The starting design is a 78-residue minibinder that lays two helices against a LexA repressor DNA-binding domain-containing protein from the FCB group.

Target sequence: MATTLSEDEKTILRYMIDLEDRGSEWPPARRIVTGTAIGSLRVEALLSTLALRGFVAAHPNLDEDPRYSVTSSGRQTLFKGGS

Starting design: QEEEEEEEKERRLQFLLRRIEKHIKILAKIIKNNDDDGDDDDEEEEEDYKEVYLLFKKTYDALKIMLERMRRRRAAAA

This is the structural model for those sequences.
Amino acid sequence: MATTLSEDEKTILRYMIDLEDRGSEWPPARRIVTGTAIGSLRVEALLSTLALRGFVAAHPNLDEDPRYSVTSSGRQTLFKGGS
Amino acid sequence: QEEEEEEEKERRLQFLLRRIEKHIKILAKIIKNNDDDGDDDDEEEEEDYKEVYLLFKKTYDALKIMLERMRRRRAAAA
């Protein structure tokens, strides 16, 4: 059935999509924290949830500071109101 | 081709599992320290830590199940 996104999840996805549409590199969590003003541990938890659900992809990095991209499913769920 | 995509997905999920476990340990320590110190500067923030902890635990448990299913399917196909 339809997948529901919290307001914080929507804020994160919109911010990430805006960065990608502007041609920016995929952000690490700390950039998302700065850009959304959501608490750092909450951002990490929500990114993990979004990644599990297939809406975000976590890309490992050499220094264990992963970068995150939005999947096509993530874009679809945001624009369809989470259905 | 699908086997390679499945293996990459499994690697990404294993990476995610390790990150979640790290954060669960951090949050458990924060919550325990707040209980011991009686720090009440921001009880709403303490409630947020517990809420975030539950989010991580829920995600961790679901991810463990998903990874176990992926391992069983691969073993059955071998």
């Amino acid at each position: 059935m339809a997948t529901t996104l919290s307001e914080d999840e929507k804020t994160i996805l919109r911010y990430m999509i805006d960065l990608e549409d502007r041609g920016s590199e995929w952000p690490p969590a700390r950039r998302i924290v700065t850009g959304t003003a959501i608490g750092s541990l909450r951002v990490e938890a929500l990114l993990s949830t979004l990644a599990l659900r297939g809406f975000v992809a976590a890309h490992p990095n050499l220094d264990e500071d992963p970068r995150y991209s939005v999947t096509s499913s993530g874009r679809q769920t945001l624009f369809k109101g989470g259905s | 081709q699908e086997e390679e995509e499945e293996e990459e997905k499994e690697r990404r999920l294993q990476f995610l599992l390790r990150r979640i476990e790290k954060h669960i340990k951090i949050l458990a320590k924060i919550i325990k320290n707040n209980d011991d110190d009686g720090d009440d500067d921001d009880e709403e923030e303490e409630e947020d830590y517990k809420e975030v902890y539950l989010l991580f635990k829920k995600t961790y448990d679901a991810l463990k199940i998903m990874l176990e299913r992926m391992r069983r399917r691969r073993a059955a196909a071998a």

Both binder helices meet the target helix running from Leu41 to Leu52. The first also reaches the target's loop residues Pro60 and Pro66 through Phe15, and pairs Arg19 with target Glu44. The second offers Asp48 and Glu51 to target Arg42, followed by a largely nonpolar stripe ending at Met66. All structures and outcomes here are computed rather than measured, with each change judged by how a structure prediction model rates the interface.

The first trial makes Tyr49Met, Val52Asp, Leu55Ser and Thr59Trp, and predicted affinity decreases sharply. Asp52 gains a salt bridge to target Arg42, but binder positions 49 and 52 let go of target Leu41, and Ser55 leaves target Ala45. The bulky Trp59 lies across the target from Arg42 to Thr49, and the pose shifts, suggesting that the original nonpolar fit is disrupted.

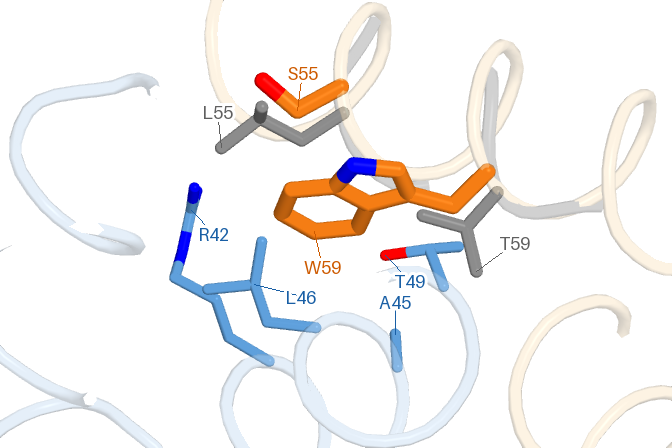
Thr59Trp and Leu55Ser near target Arg42, Ala45, Leu46 and Thr49, with the old binder laid onto the new pose (old side chains gray, new orange, target blue). In every panel, a dashed line is a polar contact in that particular model; only those that persist from model to model count as bonds in the text.

With Arg12Gln, Asp48Glu and Met66Lys, the modelled interaction gets stronger. Glu48 keeps the salt bridge to target Arg42, while Gln12 only brushes target Ala58. Lys66 replaces a nonpolar contact with a hydrogen bond to the backbone of target Leu52, a possible source of the gain. This design becomes the current lead.

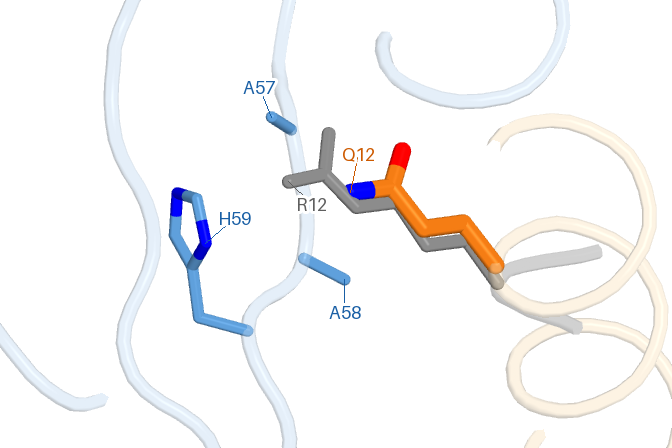
Arg12Gln beside target Ala57, Ala58 and His59.

Leu16Ala, Glu48Gln and Glu51Asp bring a large predicted loss. The model cannot place this binder reliably, so only the old contacts offer clues: Leu16 covered target Ser48 and Ala51, and both glutamates paired with target Arg42.

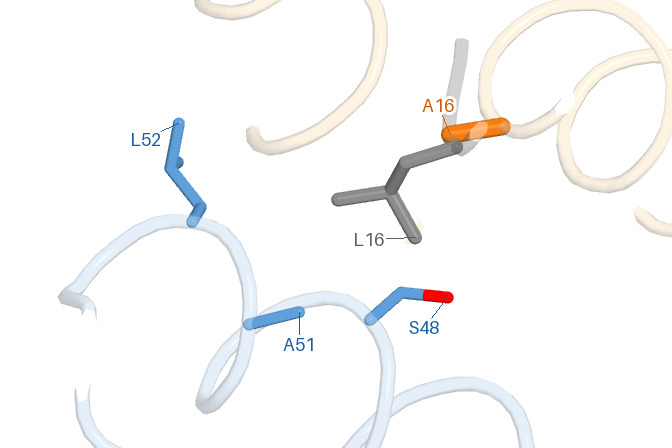
Leu16Ala with target Ser48, Ala51 and Leu52.

The trial of His23Met, Leu27Phe and Lys66Glu is far inferior by the score. Met23 and Phe27 keep their predecessors' partners, target Glu44 and Leu41. Glu66, however, cannot donate the hydrogen bond that lysine made to the target backbone. Binder Tyr49 and Thr59 also lose packing, which contacts gained along the first helix apparently do not offset.

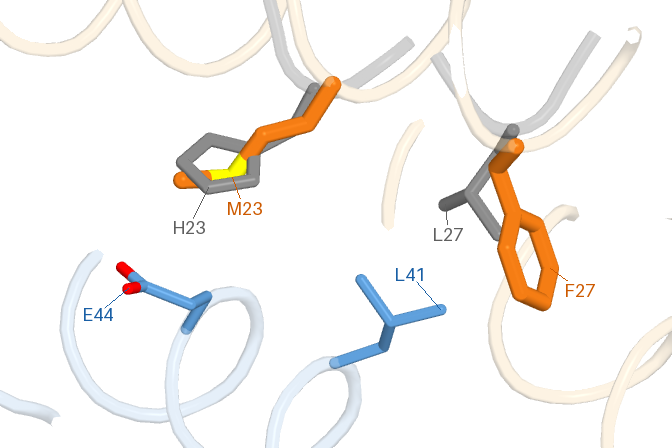
His23Met and Leu27Phe against target Leu41 and Glu44.

Ile20Val, Ile30Val and Phe56Tyr leave the binder much less likely to bind, by the model. The smaller valines withdraw from target Ser48 and Leu41, and binder Thr59 loses target Leu52. Tyr56 keeps its packing and adds hydrogen bonding to the backbone of target Leu41 and Ala45, so an added polar contact is no guarantee of improvement.

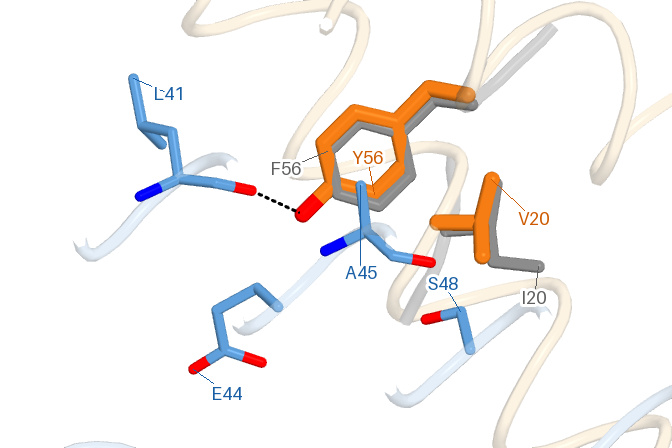
Phe56Tyr and Ile20Val near target Leu41, Glu44, Ala45 and Ser48.

Predicted affinity increases with Ile20Thr, His23Tyr and Val52Leu. Tyr23 spans target Leu41 and Glu44 and hydrogen-bonds to the latter, while the binder's new Leu52 keeps contact with target Leu41 and Arg42. Thr20 only grazes target Ser48, but binder Gln12 and Leu16 now engage target Ala58. The larger side chains may cover the Leu41 patch better, and all three substitutions enter the current lead.

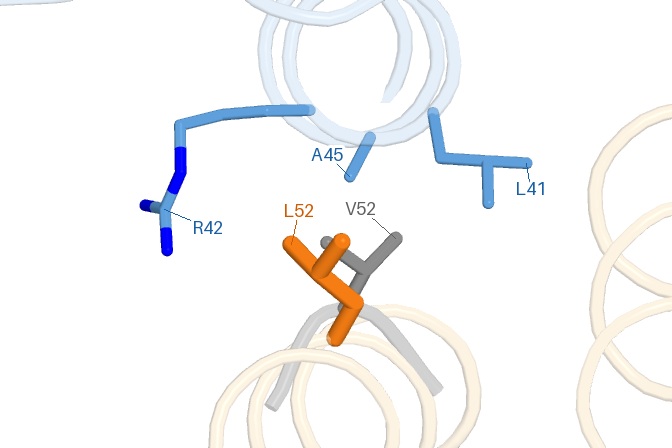
Val52Leu beside target Leu41, Arg42 and Ala45.

Next come Phe15Asn, Leu55Phe and Lys66Ile, and the modelled interaction gets much weaker. Phe15 lay against target Ala58, Pro60 and Pro66, a natural surface for an aromatic ring, whereas the small, polar Asn15 reaches only Pro60. Ile66 gives up the backbone hydrogen bond to target Leu52, and Phe55 stays on target Ala45.

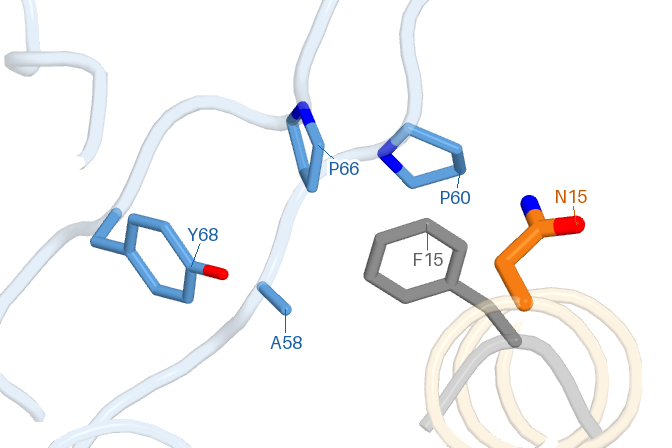
Phe15Asn with target Ala58, Pro60, Pro66 and Tyr68.

Combining Leu52Thr with Leu55Phe and Lys66Ile also gives a large predicted loss. Thr52 keeps target Leu41 but loses Arg42, as does binder Glu48. Phe55 spreads onto target Leu46 and Thr49, and Ile66 again makes little contact. Since Phe15 is intact here, the substitutions shared with the previous trial come under suspicion, though neither is tested alone.

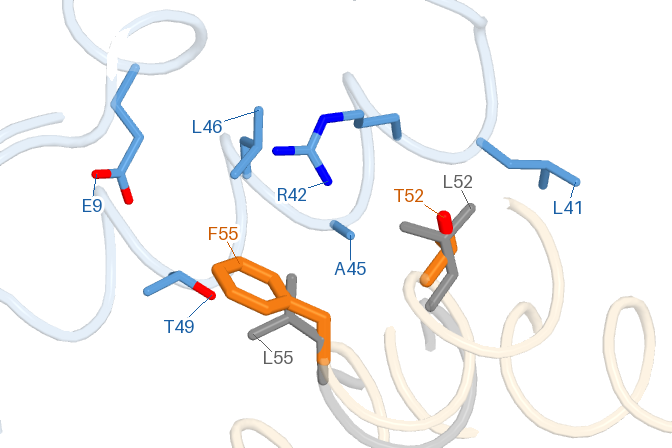
Leu55Phe and Leu52Thr among target Glu9, Leu41, Arg42, Ala45, Leu46 and Thr49.

Phe15Asp, Leu27Ala and Glu48Tyr make predicted affinity decrease steeply. Asp15 finds no lasting partner, as might be expected of a charge facing prolines, and binder Gln12 and Leu16 detach from target Ala58. Tyr48 rests against target Arg42 without a salt bridge, while binder position 27 remains peripheral.

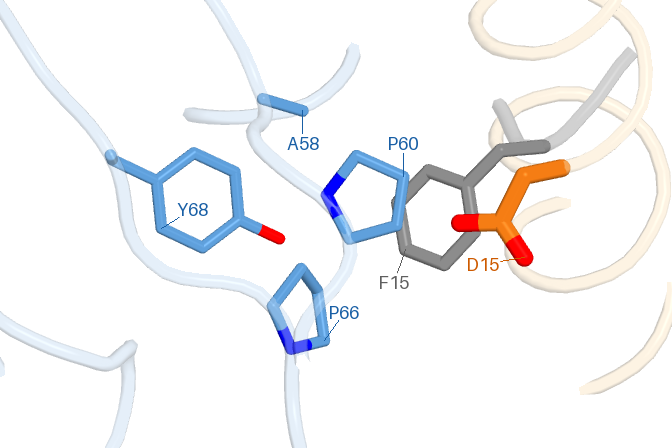
Phe15Asp near target Ala58, Pro60, Pro66 and Tyr68.

By the model, a design with Phe15Leu, Tyr23Val, Leu55Val and Phe56Tyr is far less likely to bind. No dependable pose emerges. The changes remove the rings that met the target's prolines and its Leu41, and alter both side chains over target Ala45, so the cause cannot be narrowed down.

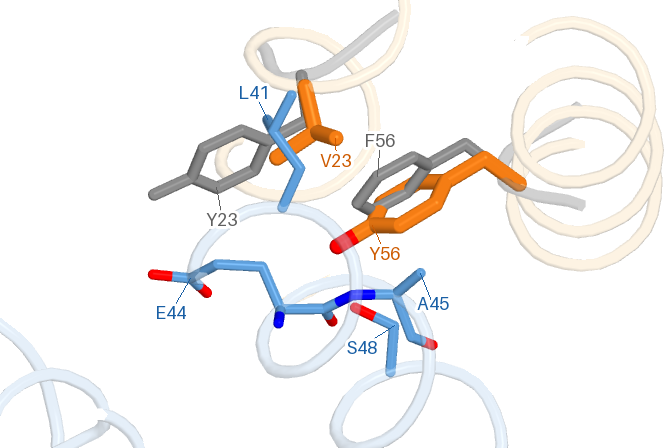
Phe56Tyr and Tyr23Val with target Leu41, Glu44, Ala45 and Ser48.

Leu13Tyr, Arg19His, Thr59Val and Leu63Ala yield a predicted gain. Tyr13 reaches target Leu52, which binder Leu16 and Lys66 now also lean against as Ala63 recedes. Val59 trades a hydrogen bond to target Thr49 for nonpolar contact and keeps target Ser48 and Leu52. His19 hydrogen-bonds to target Glu44, replacing arginine's salt bridge and its contacts with target Pro66 and Tyr68. Rearranged packing around target Leu52 may outweigh the lost polar bonds, including that of Lys66. This is the new current lead.

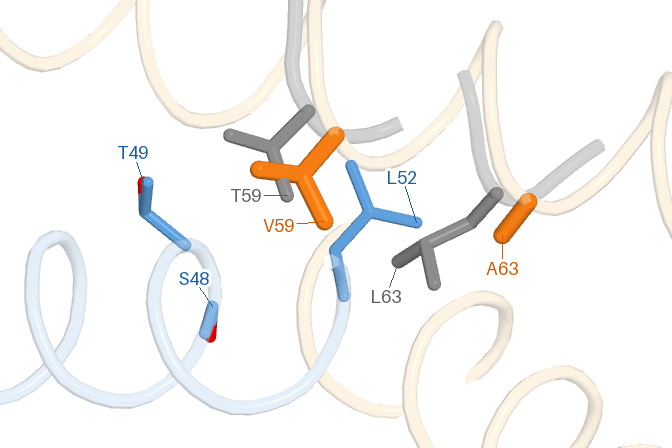
Thr59Val and Leu63Ala beside target Ser48, Thr49 and Leu52.

Tyr53His, Leu55Met and Lys64Gly leave predicted affinity about the same. Binder positions 53 and 64 have no steady partner before or after. The flexible Met55 keeps target Ala45 and adds Leu46, without evident benefit, and the current lead stays.

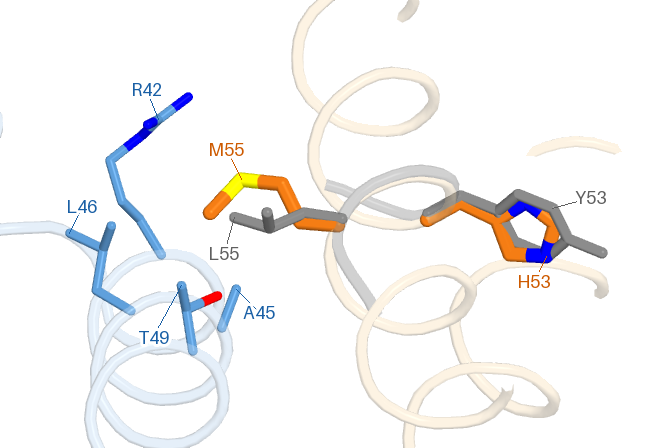
Leu55Met and Tyr53His near target Arg42, Ala45, Leu46 and Thr49.

With Phe15Leu, Lys58Ala and Ala62Gly, the design is inferior by the score. Leu15 holds both target prolines but no longer reaches target Ala58, and Gly62 largely releases target Leu52. Binder position 58 remains outside the interface. Binder His19 picks up target Pro66 and Tyr68, evidently not enough to compensate.

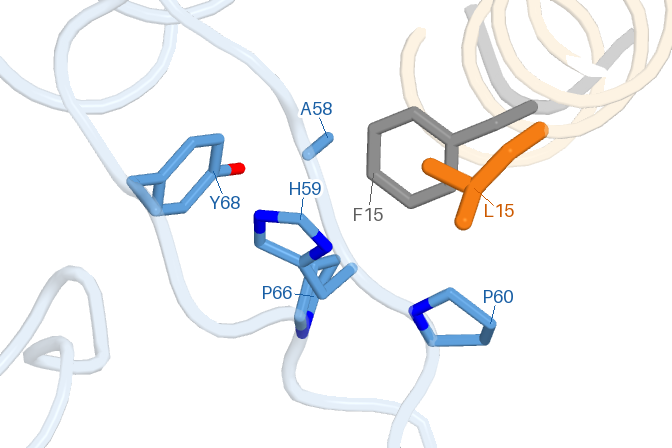
Phe15Leu with target Ala58, His59, Pro60, Pro66 and Tyr68.

The modelled interaction is essentially unchanged by Leu55Met, Ala62Gly and Ala77Leu. Met55 again extends to target Leu46, Gly62 skims target Leu52, and Leu77 has no stable target contact. The tolerance of Gly62 here points to Phe15Leu as the likelier cause of the preceding loss.

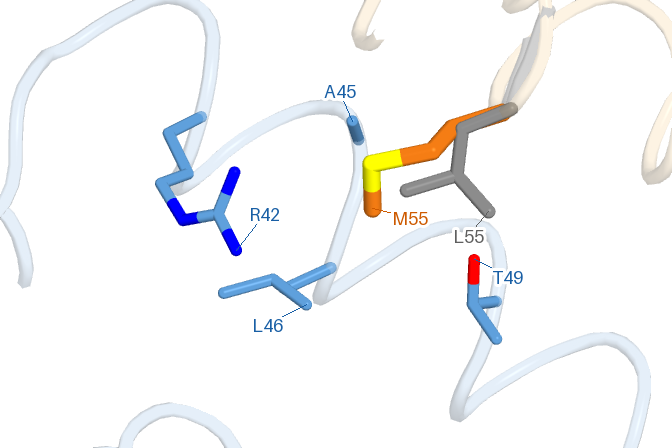
Leu55Met beside target Arg42, Ala45, Leu46 and Thr49.

Tyr13Leu, Gln14Leu and Ala62Gly produce no clear predicted gain or loss. Leu13 and Gly62 both loosen their contact with target Leu52, while binder Lys66 recovers its hydrogen bond to that residue's backbone, perhaps compensating. Leu14 does not engage the target.

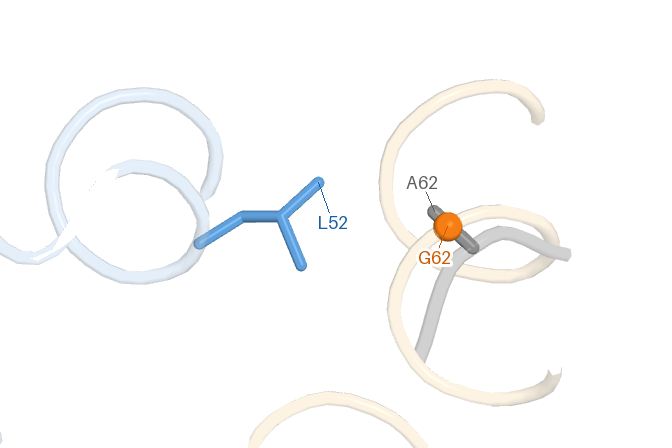
Ala62Gly next to target Leu52.

A design with Tyr13Phe, Glu48Ala and Glu51Lys is level with the current lead by the score. Phe13 preserves the contact with target Leu52, but Ala48 and Lys51 abandon the salt bridges to target Arg42. These exposed charge pairs thus seem dispensable here, hinting that Leu16Ala drove the earlier loss when both glutamates were changed, although that was on a different background.

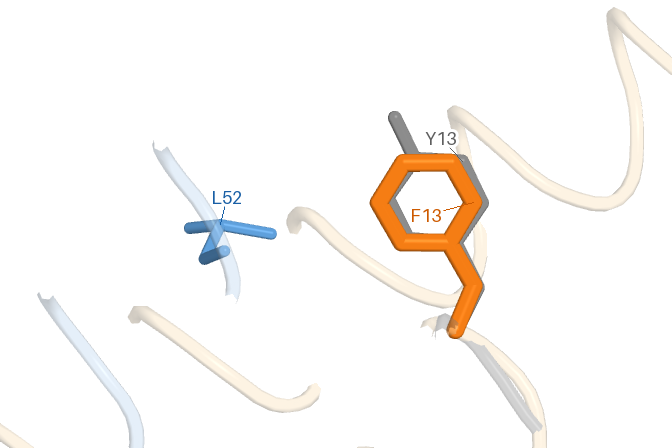
Tyr13Phe against target Leu52.

Phe15Trp, Tyr49Trp, Val59Tyr and Ala63Leu cause predicted affinity to decrease greatly. Every substitution adds bulk, at sites facing the target's prolines, Leu41, Thr49 and Leu52, and the model finds no convincing arrangement. Crowding is plausible, especially as the other large ring tried at binder position 59 also accompanied a large loss.

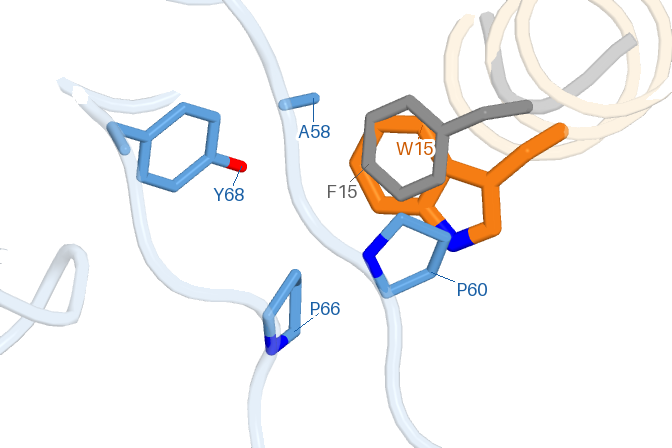
Phe15Trp near target Ala58, Pro60, Pro66 and Tyr68.

The best design overall carries Arg12Gln, Leu13Tyr, Arg19His, Ile20Thr, His23Tyr, Asp48Glu, Val52Leu, Thr59Val, Leu63Ala and Met66Lys. It is far superior to the start by the score, and its interface is predicted with confidence.

Final design: QEEEEEEEKERQYQFLLRHTEKYIKILAKIIKNNDDDGDDDDEEEEEEYKELYLLFKKVYDAAKIKLERMRRRRAAAA

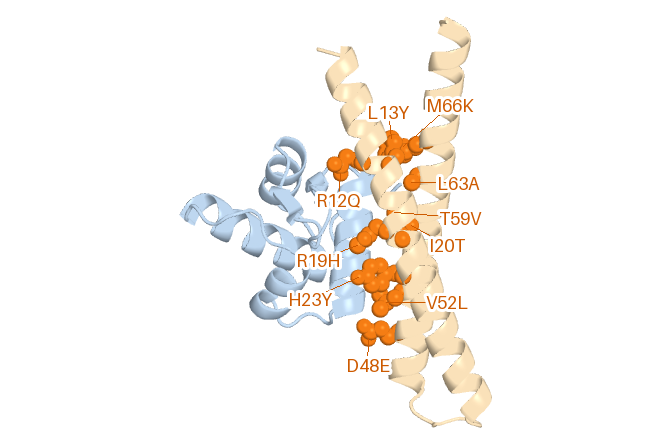
The whole final complex, with the target pale blue, the binder pale orange and side chains that differ from the start as orange spheres.

Although the substitutions were always tested in groups, the predictions favor closely fitted nonpolar coverage of the target helix, with an aromatic ring on the neighboring prolines. On the binder's first helix, that means Phe15 against target Ala58, Pro60 and Pro66, Leu16 over target Ser48, Ala51 and Leu52, and Tyr23 across target Leu41 and Glu44, with Gln12 and His19 supplying hydrogen bonds. On the second, they favor Tyr49 and Leu52 at target Leu41, leucine or methionine at 55 and Phe56 over target Ala45, a compact Val59, and Lys66 beside target Leu52.

Binder positions 13 and 62 allow some variation, and the acids facing target Arg42 appear optional in the final design. The changes to avoid, each seen only in designs with predicted losses, are replacing binder Phe15, shortening Leu16, putting polar residues at 52, adding a hydroxyl to Phe56, placing large rings at 55 or 59, and swapping Lys66 for glutamate or isoleucine.